# Reading the surface of HypA, one mutation at a time

A tyrosine sits on a helix of HypA, with leucines nearby and the start of the chain close at hand. Its ring offers a binder a surface to lean on, and its hydroxyl offers a hydrogen bond. The protein is the hydrogenase maturation factor from Eubacteriales, and our binder is a 63-residue miniprotein with three helices.

Target sequence: MHELSITEHLLEYCLTKAAEQNAVKIRSVRLCIGALKGIVPECIQTYLDLLAEGTIAEGMQVQAKILPLKIRCKDCGRNSEISSRQLFCPHCKGLHLQILSGKEFYIDSLEVDIDGNQSLTSDHGME

Starting binder: NDPNRPPNSLTEEEEQRSLLSEAGLIRLLRIFAALVAAGGEKADMYQYMYDETLEAYERKVAQ

The predicted pose of the binder on its target:
Amino acid sequence: MHELSITEHLLEYCLTKAAEQNAVKIRSVRLCIGALKGIVPECIQTYLDLLAEGTIAEGMQVQAKILPLKIRCKDCGRNSEISSRQLFCPHCKGLHLQILSGKEFYIDSLEVDIDGNQSLTSDHGME
Amino acid sequence: NDPNRPPNSLTEEEEQRSLLSEAGLIRLLRIFAALVAAGGEKADMYQYMYDETLEAYERKVAQ
């Protein structure tokens, strides 16, 4: 729902990390996005295309990995991995669910060029 | 400061607060409006992006 603000901050983070490594180009970023987050990766890419113009991030590609929705049923106590389109316990059909994972958004890695002869990948965007 | 937040993730405020100036947001609104008016296969996506950008603009100008 907030792809614009997320993309602005994503871009700022990527540019900061690339500058720390003296990078000359940012090629791509890998994002981990929870199935319940409701973020559309194509929108992130489109915002990036517009916001990164004129920077070393221009043309950078977004690679999204969707993380599973995992729940604990409050009715039967069982844990399950379920579809974000079928929000009920697969064991008892209960509707009272505790969300264990599926709301994440983070940067997994960043691929940059340092001097045109070398590419680096920064895991988790370490600070 | 959220102890459950993964490293390299955004805070709730960062996810909701646009960094663009009022003028920057108006520029995006004009771009998306033109893309919607062009009526291509992605017009629905551009409309969604226009609506989101408008929300950010309204939030920016609110007291």
């Amino acid at each position: 729902m907030h792809e614009l603000s997320i993309t602005e901050h994503l871009l700022e983070y990527c540019l900061t990390k690339a500058a720390e490594q003296n990078a000359v180009k940012i090629r791509s970023v890998r994002l981990c996005i929870g199935a319940l987050k409701g973020i559309v990766p194509e929108c992130i890419q489109t915002y990036l295309d517009l916001l990164a113009e004129g920077t070393i991030a221009e043309g950078m590609q977004v690679q999204a990995k969707i993380l599973p929705l995992k729940i604990r049923c409050k009715d039967c106590g069982r844990n399950s991995e379920i579809s974000s389109r079928q929000l009920f316990c697969p064991h008892c059909k209960g509707l009272h669910l505790q969300i264990l994972s599926g709301k994440e958004f983070y940067i997994d890695s960043l691929e940059v060029d340092i001097d045109g002869n070398q590419s680096l990948t920064s895991d988790h965007g370490m600070e | 400061n959220d102890p459950n937040r993964p490293p390299n993730s955004l805070t709730e405020e960062e996810e909701q607060r646009s960094l663009l100036s009022e003028a920057g947001l108006i520029r995006l609104l004009r771009i998306f409006a033109a893309l919607v008016a062009a009526g291509g296969e992605k017009a629905d996506m551009y409309q969604y992006m226009y609506d989101e950008t408008l929300e950010a603009y309204e939030r920016k100008v609110a007291q």

Every structure and outcome here comes from computer prediction, and none from a laboratory measurement. Each variant is built on the best design so far, the incumbent, and compared with it.

## 1. Y46Q

Problem: Binder Y46, in helix 3, only grazes target T46. Can glutamine stand in?

Solution: The variant ranks lower. Q46 has no lasting contact with the target. So slight a lost contact explains little, though the ring may help support the binder's own fold.

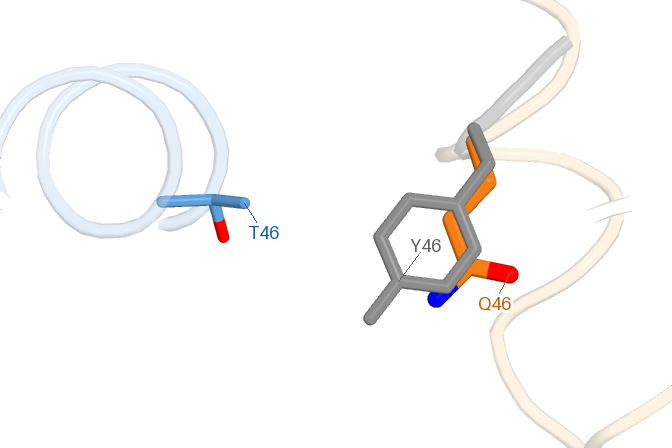
Y46Q beside target T46, with the old side chain gray, the new one orange and target residues blue. Each close-up shows one of several predicted models, with close polar atoms joined by dashes; the description keeps to bonds found in a majority of the models.

## 2. M49S

Problem: Binder M49, in helix 3, rests against target C43, T46 and Y47, with a backbone hydrogen bond to Y47. What does serine do here?

Solution: It is predicted to be strongly deleterious, and no reliable pose emerges. Serine is probably too short and polar to cover the surface methionine fills.

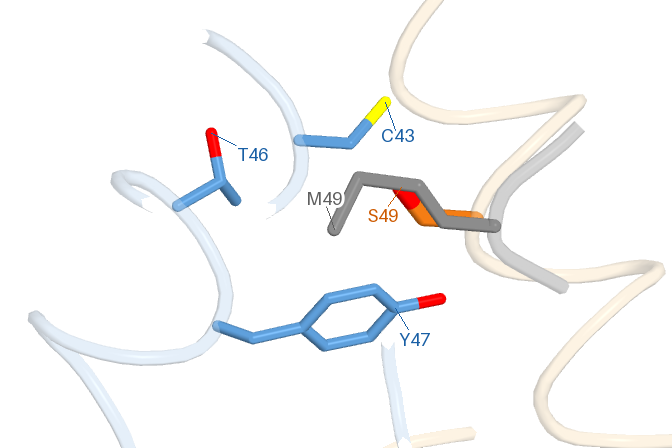
M49S with target C43, T46 and Y47.

## 3. M49H

Problem: Histidine is closer to methionine in size. Can it take over binder M49's contacts with target C43, T46 and Y47?

Solution: This variant also falls far behind in the prediction, with no dependable pose. Together, the two mutations suggest that the spot needs a flexible, nonpolar chain as well as bulk.

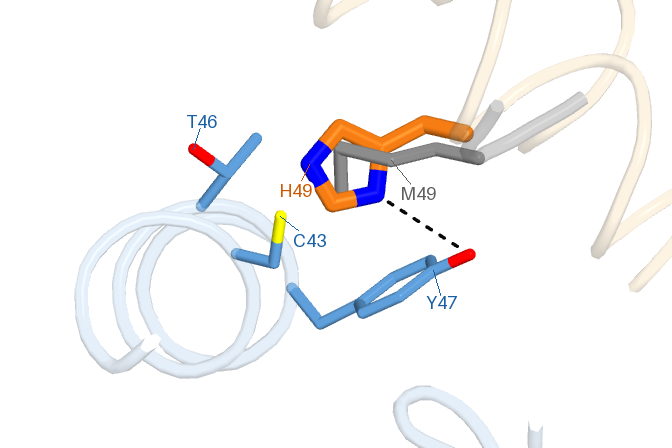
M49H with target C43, T46 and Y47.

## 4. R27L

Problem: Binder R27, in helix 2, forms a salt bridge with target E53. How does leucine compare?

Solution: The variant is predicted to bind worse. L27 finds no steady partner, so the likely cost is a charge pair lost with no packing in return.

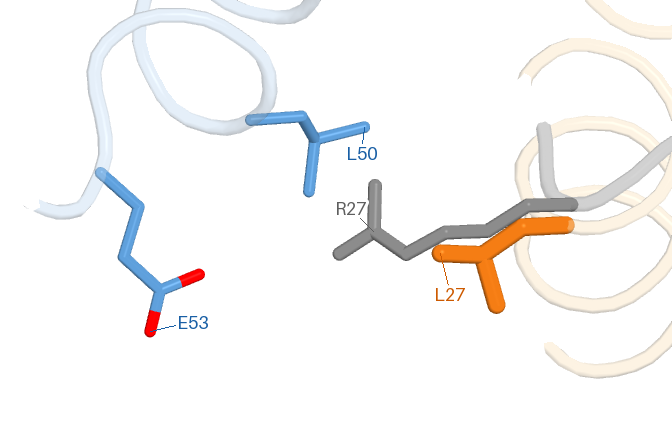
R27L near target L50 and E53.

## 5. L28D

Problem: Binder L28, in helix 2, nestles against target L4 and L50. What happens with aspartate?

Solution: It is expected to hurt badly, and the binder cannot be placed with confidence. A carboxylate between leucines would probably shed water without gaining a polar partner.

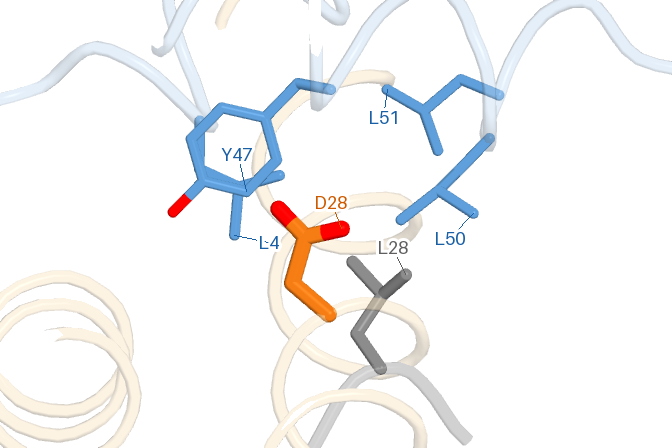
L28D, overlaid on the earlier design's pose, with target L4, Y47, L50 and L51.

## 6. L10Y

Problem: Binder L10 lies in the opening loop, touching target I6 and H9. Does an aromatic ring change things?

Solution: The mutation is predicted to be neutral. Y10 keeps target H9 and trades I6 for F105, while binder E14 gains a backbone hydrogen bond to target S5. The exchange seems to be an even one.

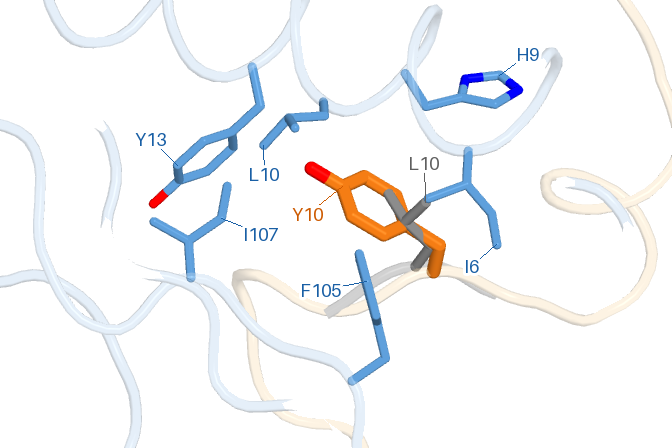
L10Y with target I6, H9, L10, Y13, F105 and I107.

## 7. L28N

Problem: Asparagine resembles aspartate without the charge. Can it replace binder L28 against target L4 and L50?

Solution: It ranks far lower, again without a trustworthy pose. Charge alone therefore seems not to be the trouble, since both mutations put a polar group against an oily patch.

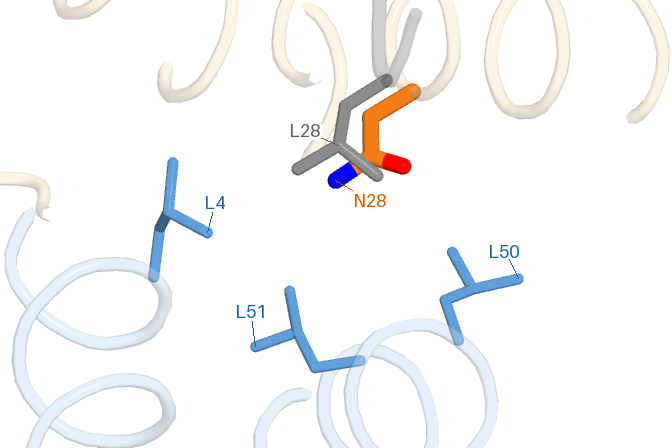
L28N with target L4, L50 and L51.

## 8. T53I

Problem: Binder T53, in helix 3, touches target L4 and hydrogen-bonds to Y47. What if isoleucine takes its place?

Solution: The variant is predicted to bind better and becomes the incumbent. I53 packs against target Y47, and binder F32 now reaches target T46. Isoleucine keeps threonine's branched shape, and its nonpolar contact with the tyrosine appears to outweigh the lost hydrogen bond.

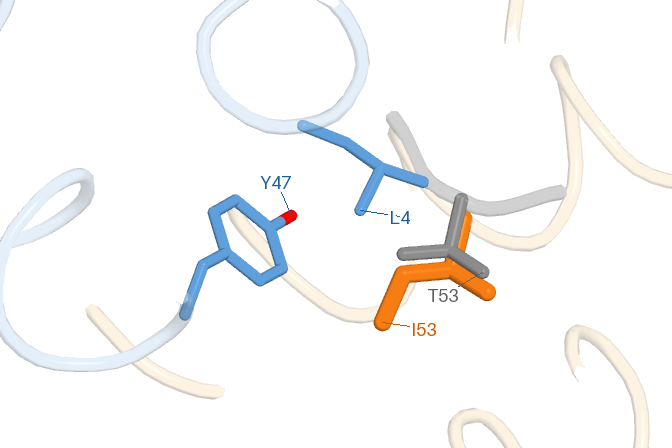
T53I with target L4 and Y47.

## 9. E14D

Problem: Binder E14, in helix 1, leans on target H9 and makes a backbone hydrogen bond to it. Does a shorter acid matter?

Solution: The ranking hardly moves. D14 still touches H9 without that bond, and binder E15 gains a backbone bond to target S5, perhaps compensating.

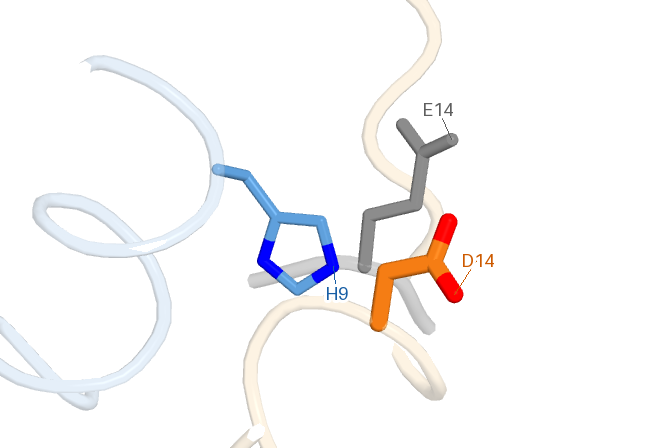
E14D beside target H9.

## 10. E52N

Problem: Binder E52, in helix 3, contacts target M1 through L4 and Y47. It hydrogen-bonds to Y47 and the backbone of E3 and L4, but sits near E3's like charge. How does asparagine fare?

Solution: It comes out level in the prediction. N52 touches target M1 and bonds to the backbone of M1 and L4, while binder L28 and I53 gain contact with L4. Relief from repulsion may offset the lost contacts.

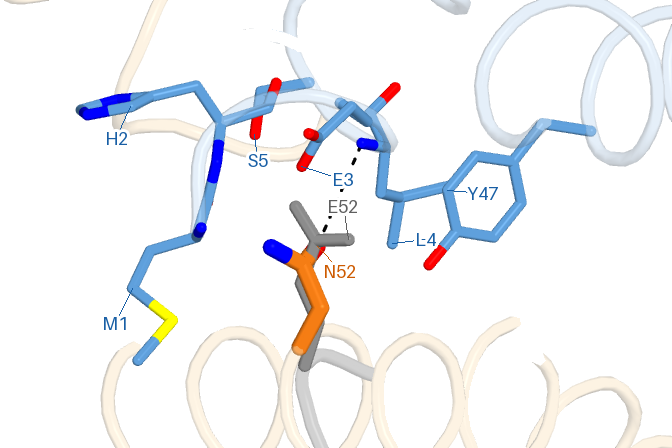
E52N with target M1 through S5 and Y47.

## 11. E14K

Problem: Binder E14 still lies against target H9, with its backbone hydrogen bond. What does reversing the charge do?

Solution: The predicted effect is neutral. K14 keeps touching H9 and binder T11 meets target F105, but binder E15 loses its salt bridge to target K37, and binder L20 lets go of target E8. With aspartate and lysine both tolerated, charge seems unimportant here.

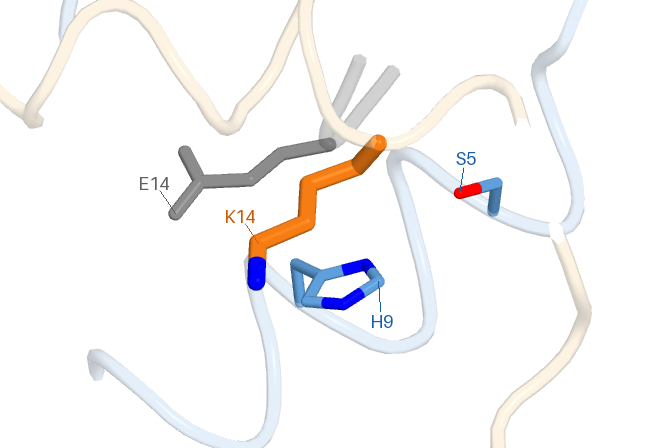
E14K with target S5 and H9.

## 12. L25M

Problem: Binder L25, in helix 2, just brushes target L4. Does methionine's longer reach count?

Solution: The variant ranks alongside the incumbent. M25 makes no persistent target contact, and binder L20 shifts from target L51 to L4. Position 25 appears to be peripheral.

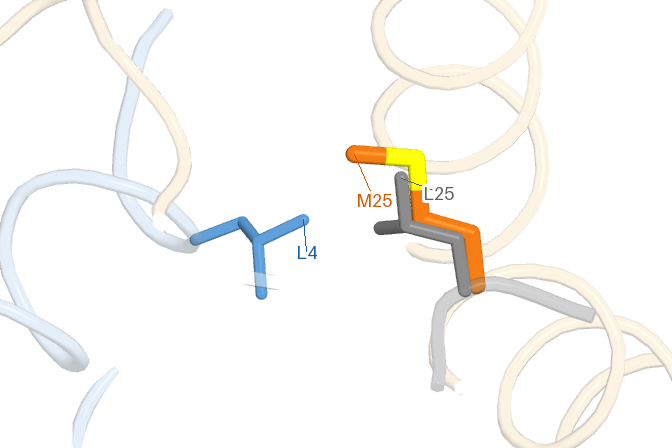
L25M near target L4.

## 13. E15L

Problem: Binder E15, in helix 1, touches target I6 and forms a salt bridge with K37. What comes of swapping it for leucine?

Solution: The mutation is predicted to be beneficial, and the new incumbent carries E15L/T53I. L15 packs against target H2 and I6, with a backbone hydrogen bond to H2. The salt bridge goes, as do binder L20's contacts with target E8. Snug nonpolar packing is plausibly worth more here than a charge pair competing with water.

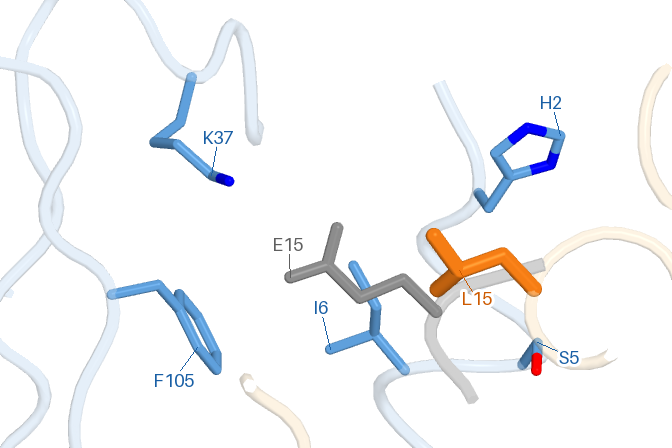
E15L with target H2, S5, I6, K37 and F105.

## 14. P7F

Problem: Binder P7, in the opening loop, sits on target L10, F105 and I107. How does phenylalanine suit this nonpolar patch?

Solution: Predicted binding is about the same. F7 keeps all three partners and adds target H9, while binder L15 gains a backbone bond to target S5. Losing proline's rigidity may cancel these gains.

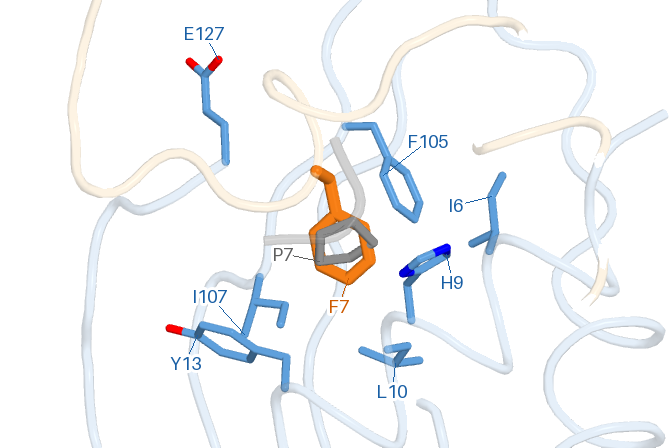
P7F with target I6, H9, L10, Y13, F105, I107 and E127.

## 15. E52L

Problem: Binder E52 hydrogen-bonds to target Y47 and the backbone of E3 and L4, close to E3's negative charge. Can leucine serve instead?

Solution: The variant comes out far behind in the prediction. L52 touches only target E3. Binder P6 also loses target Y13, although binder L15 gains a backbone bond to target S5. Since asparagine is tolerated, the likely requirement is hydrogen bonding to the target's backbone, which leucine's side chain cannot supply.

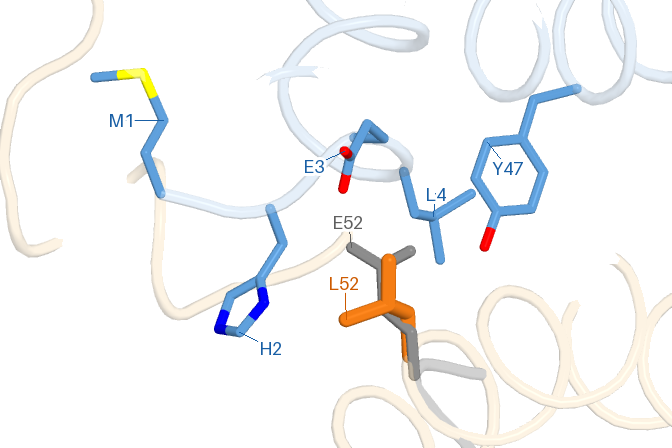
E52L with target M1 through L4 and Y47.

## 16. I53Y

Problem: Binder I53 packs against target Y47. What about ring against ring?

Solution: Tyrosine is predicted to be severely deleterious, leaving no credible pose. The space that accommodates threonine and isoleucine is probably too tight for it.

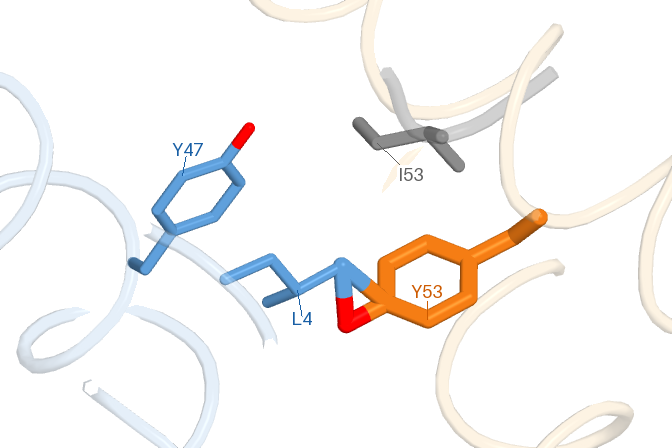
I53Y with target L4 and Y47.

## 17. E12R

Problem: Binder E12, in helix 1, hydrogen-bonds to target H2. Does arginine make a difference?

Solution: It is expected neither to help nor to hurt. R12 holds no steady target contact, suggesting that the original bond contributes little.

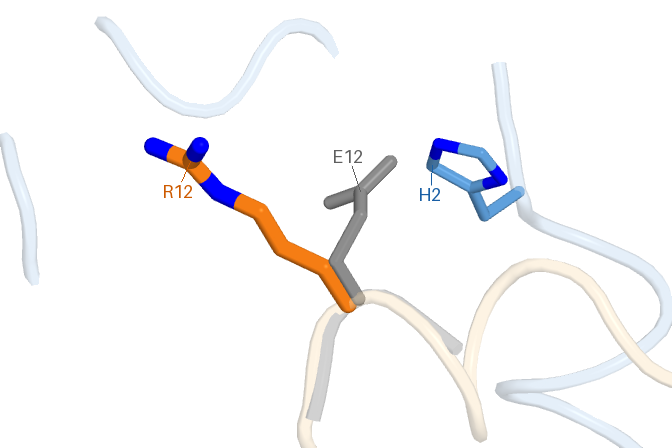
E12R beside target H2.

## 18. A56L

Problem: Binder A56, in helix 3, scarcely reaches target L4. What does a larger side chain bring?

Solution: The ranking is essentially unchanged. Binder L56 and L28 both gain packing on target L4, and the backbone bond to target S5 passes from binder E14 to L15. The contacts do not explain why the extra packing earns nothing.

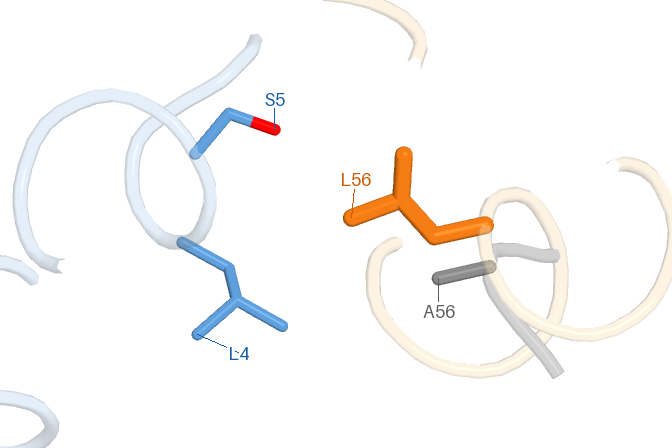
A56L with target L4 and S5.

## 19. F32Y

Problem: Binder F32, in helix 2, lies across target T46, Y47 and L50. What does one added hydroxyl do?

Solution: The variant is predicted to bind much worse. Y32 touches the same three residues, so the contacts give no explanation. One possibility is that the hydroxyl is buried without a partner.

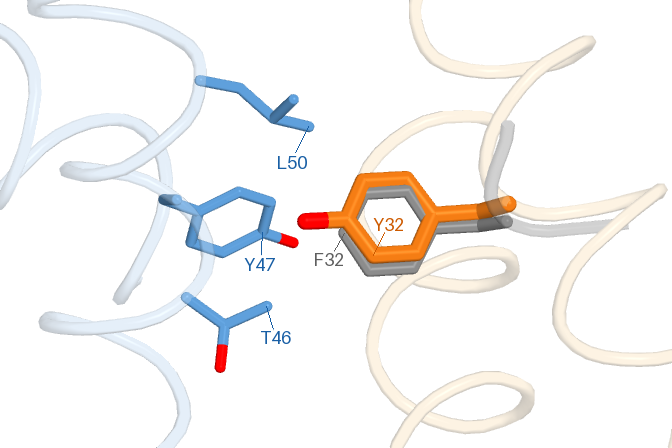
F32Y with target T46, Y47 and L50.

## What HypA wants from a binder

The best design overall is E15L/T53I, which ranks far above the start and has a confidently predicted interface.

Final binder: NDPNRPPNSLTEEELQRSLLSEAGLIRLLRIFAALVAAGGEKADMYQYMYDEILEAYERKVAQ

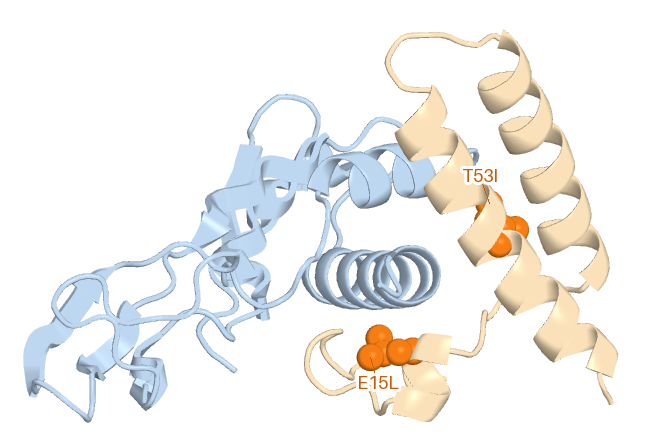
The final complex, with the target pale blue, the binder pale orange and the mutated side chains as orange spheres.

The predictions favor a nonpolar core over target C43, T46, Y47 and L50. The binder supplies it with leucine at 28, phenylalanine at 32, flexible methionine at 49 and compact, branched isoleucine at 53. At the target's N-terminus, they favor a hydrogen-bonding side chain at binder position 52, either glutamate or asparagine, and leucine at 15 against target H2 and I6. Binder R27 and Y46 are also preferred to the replacements tried.

Binder positions 7, 10, 12, 14, 25 and 56 look more forgiving, and extra contacts there bring no predicted gain. The changes the predictions disfavor most are polar residues at binder 28 or 49, tyrosine at 32 or 53, and a purely nonpolar side chain such as leucine at 52.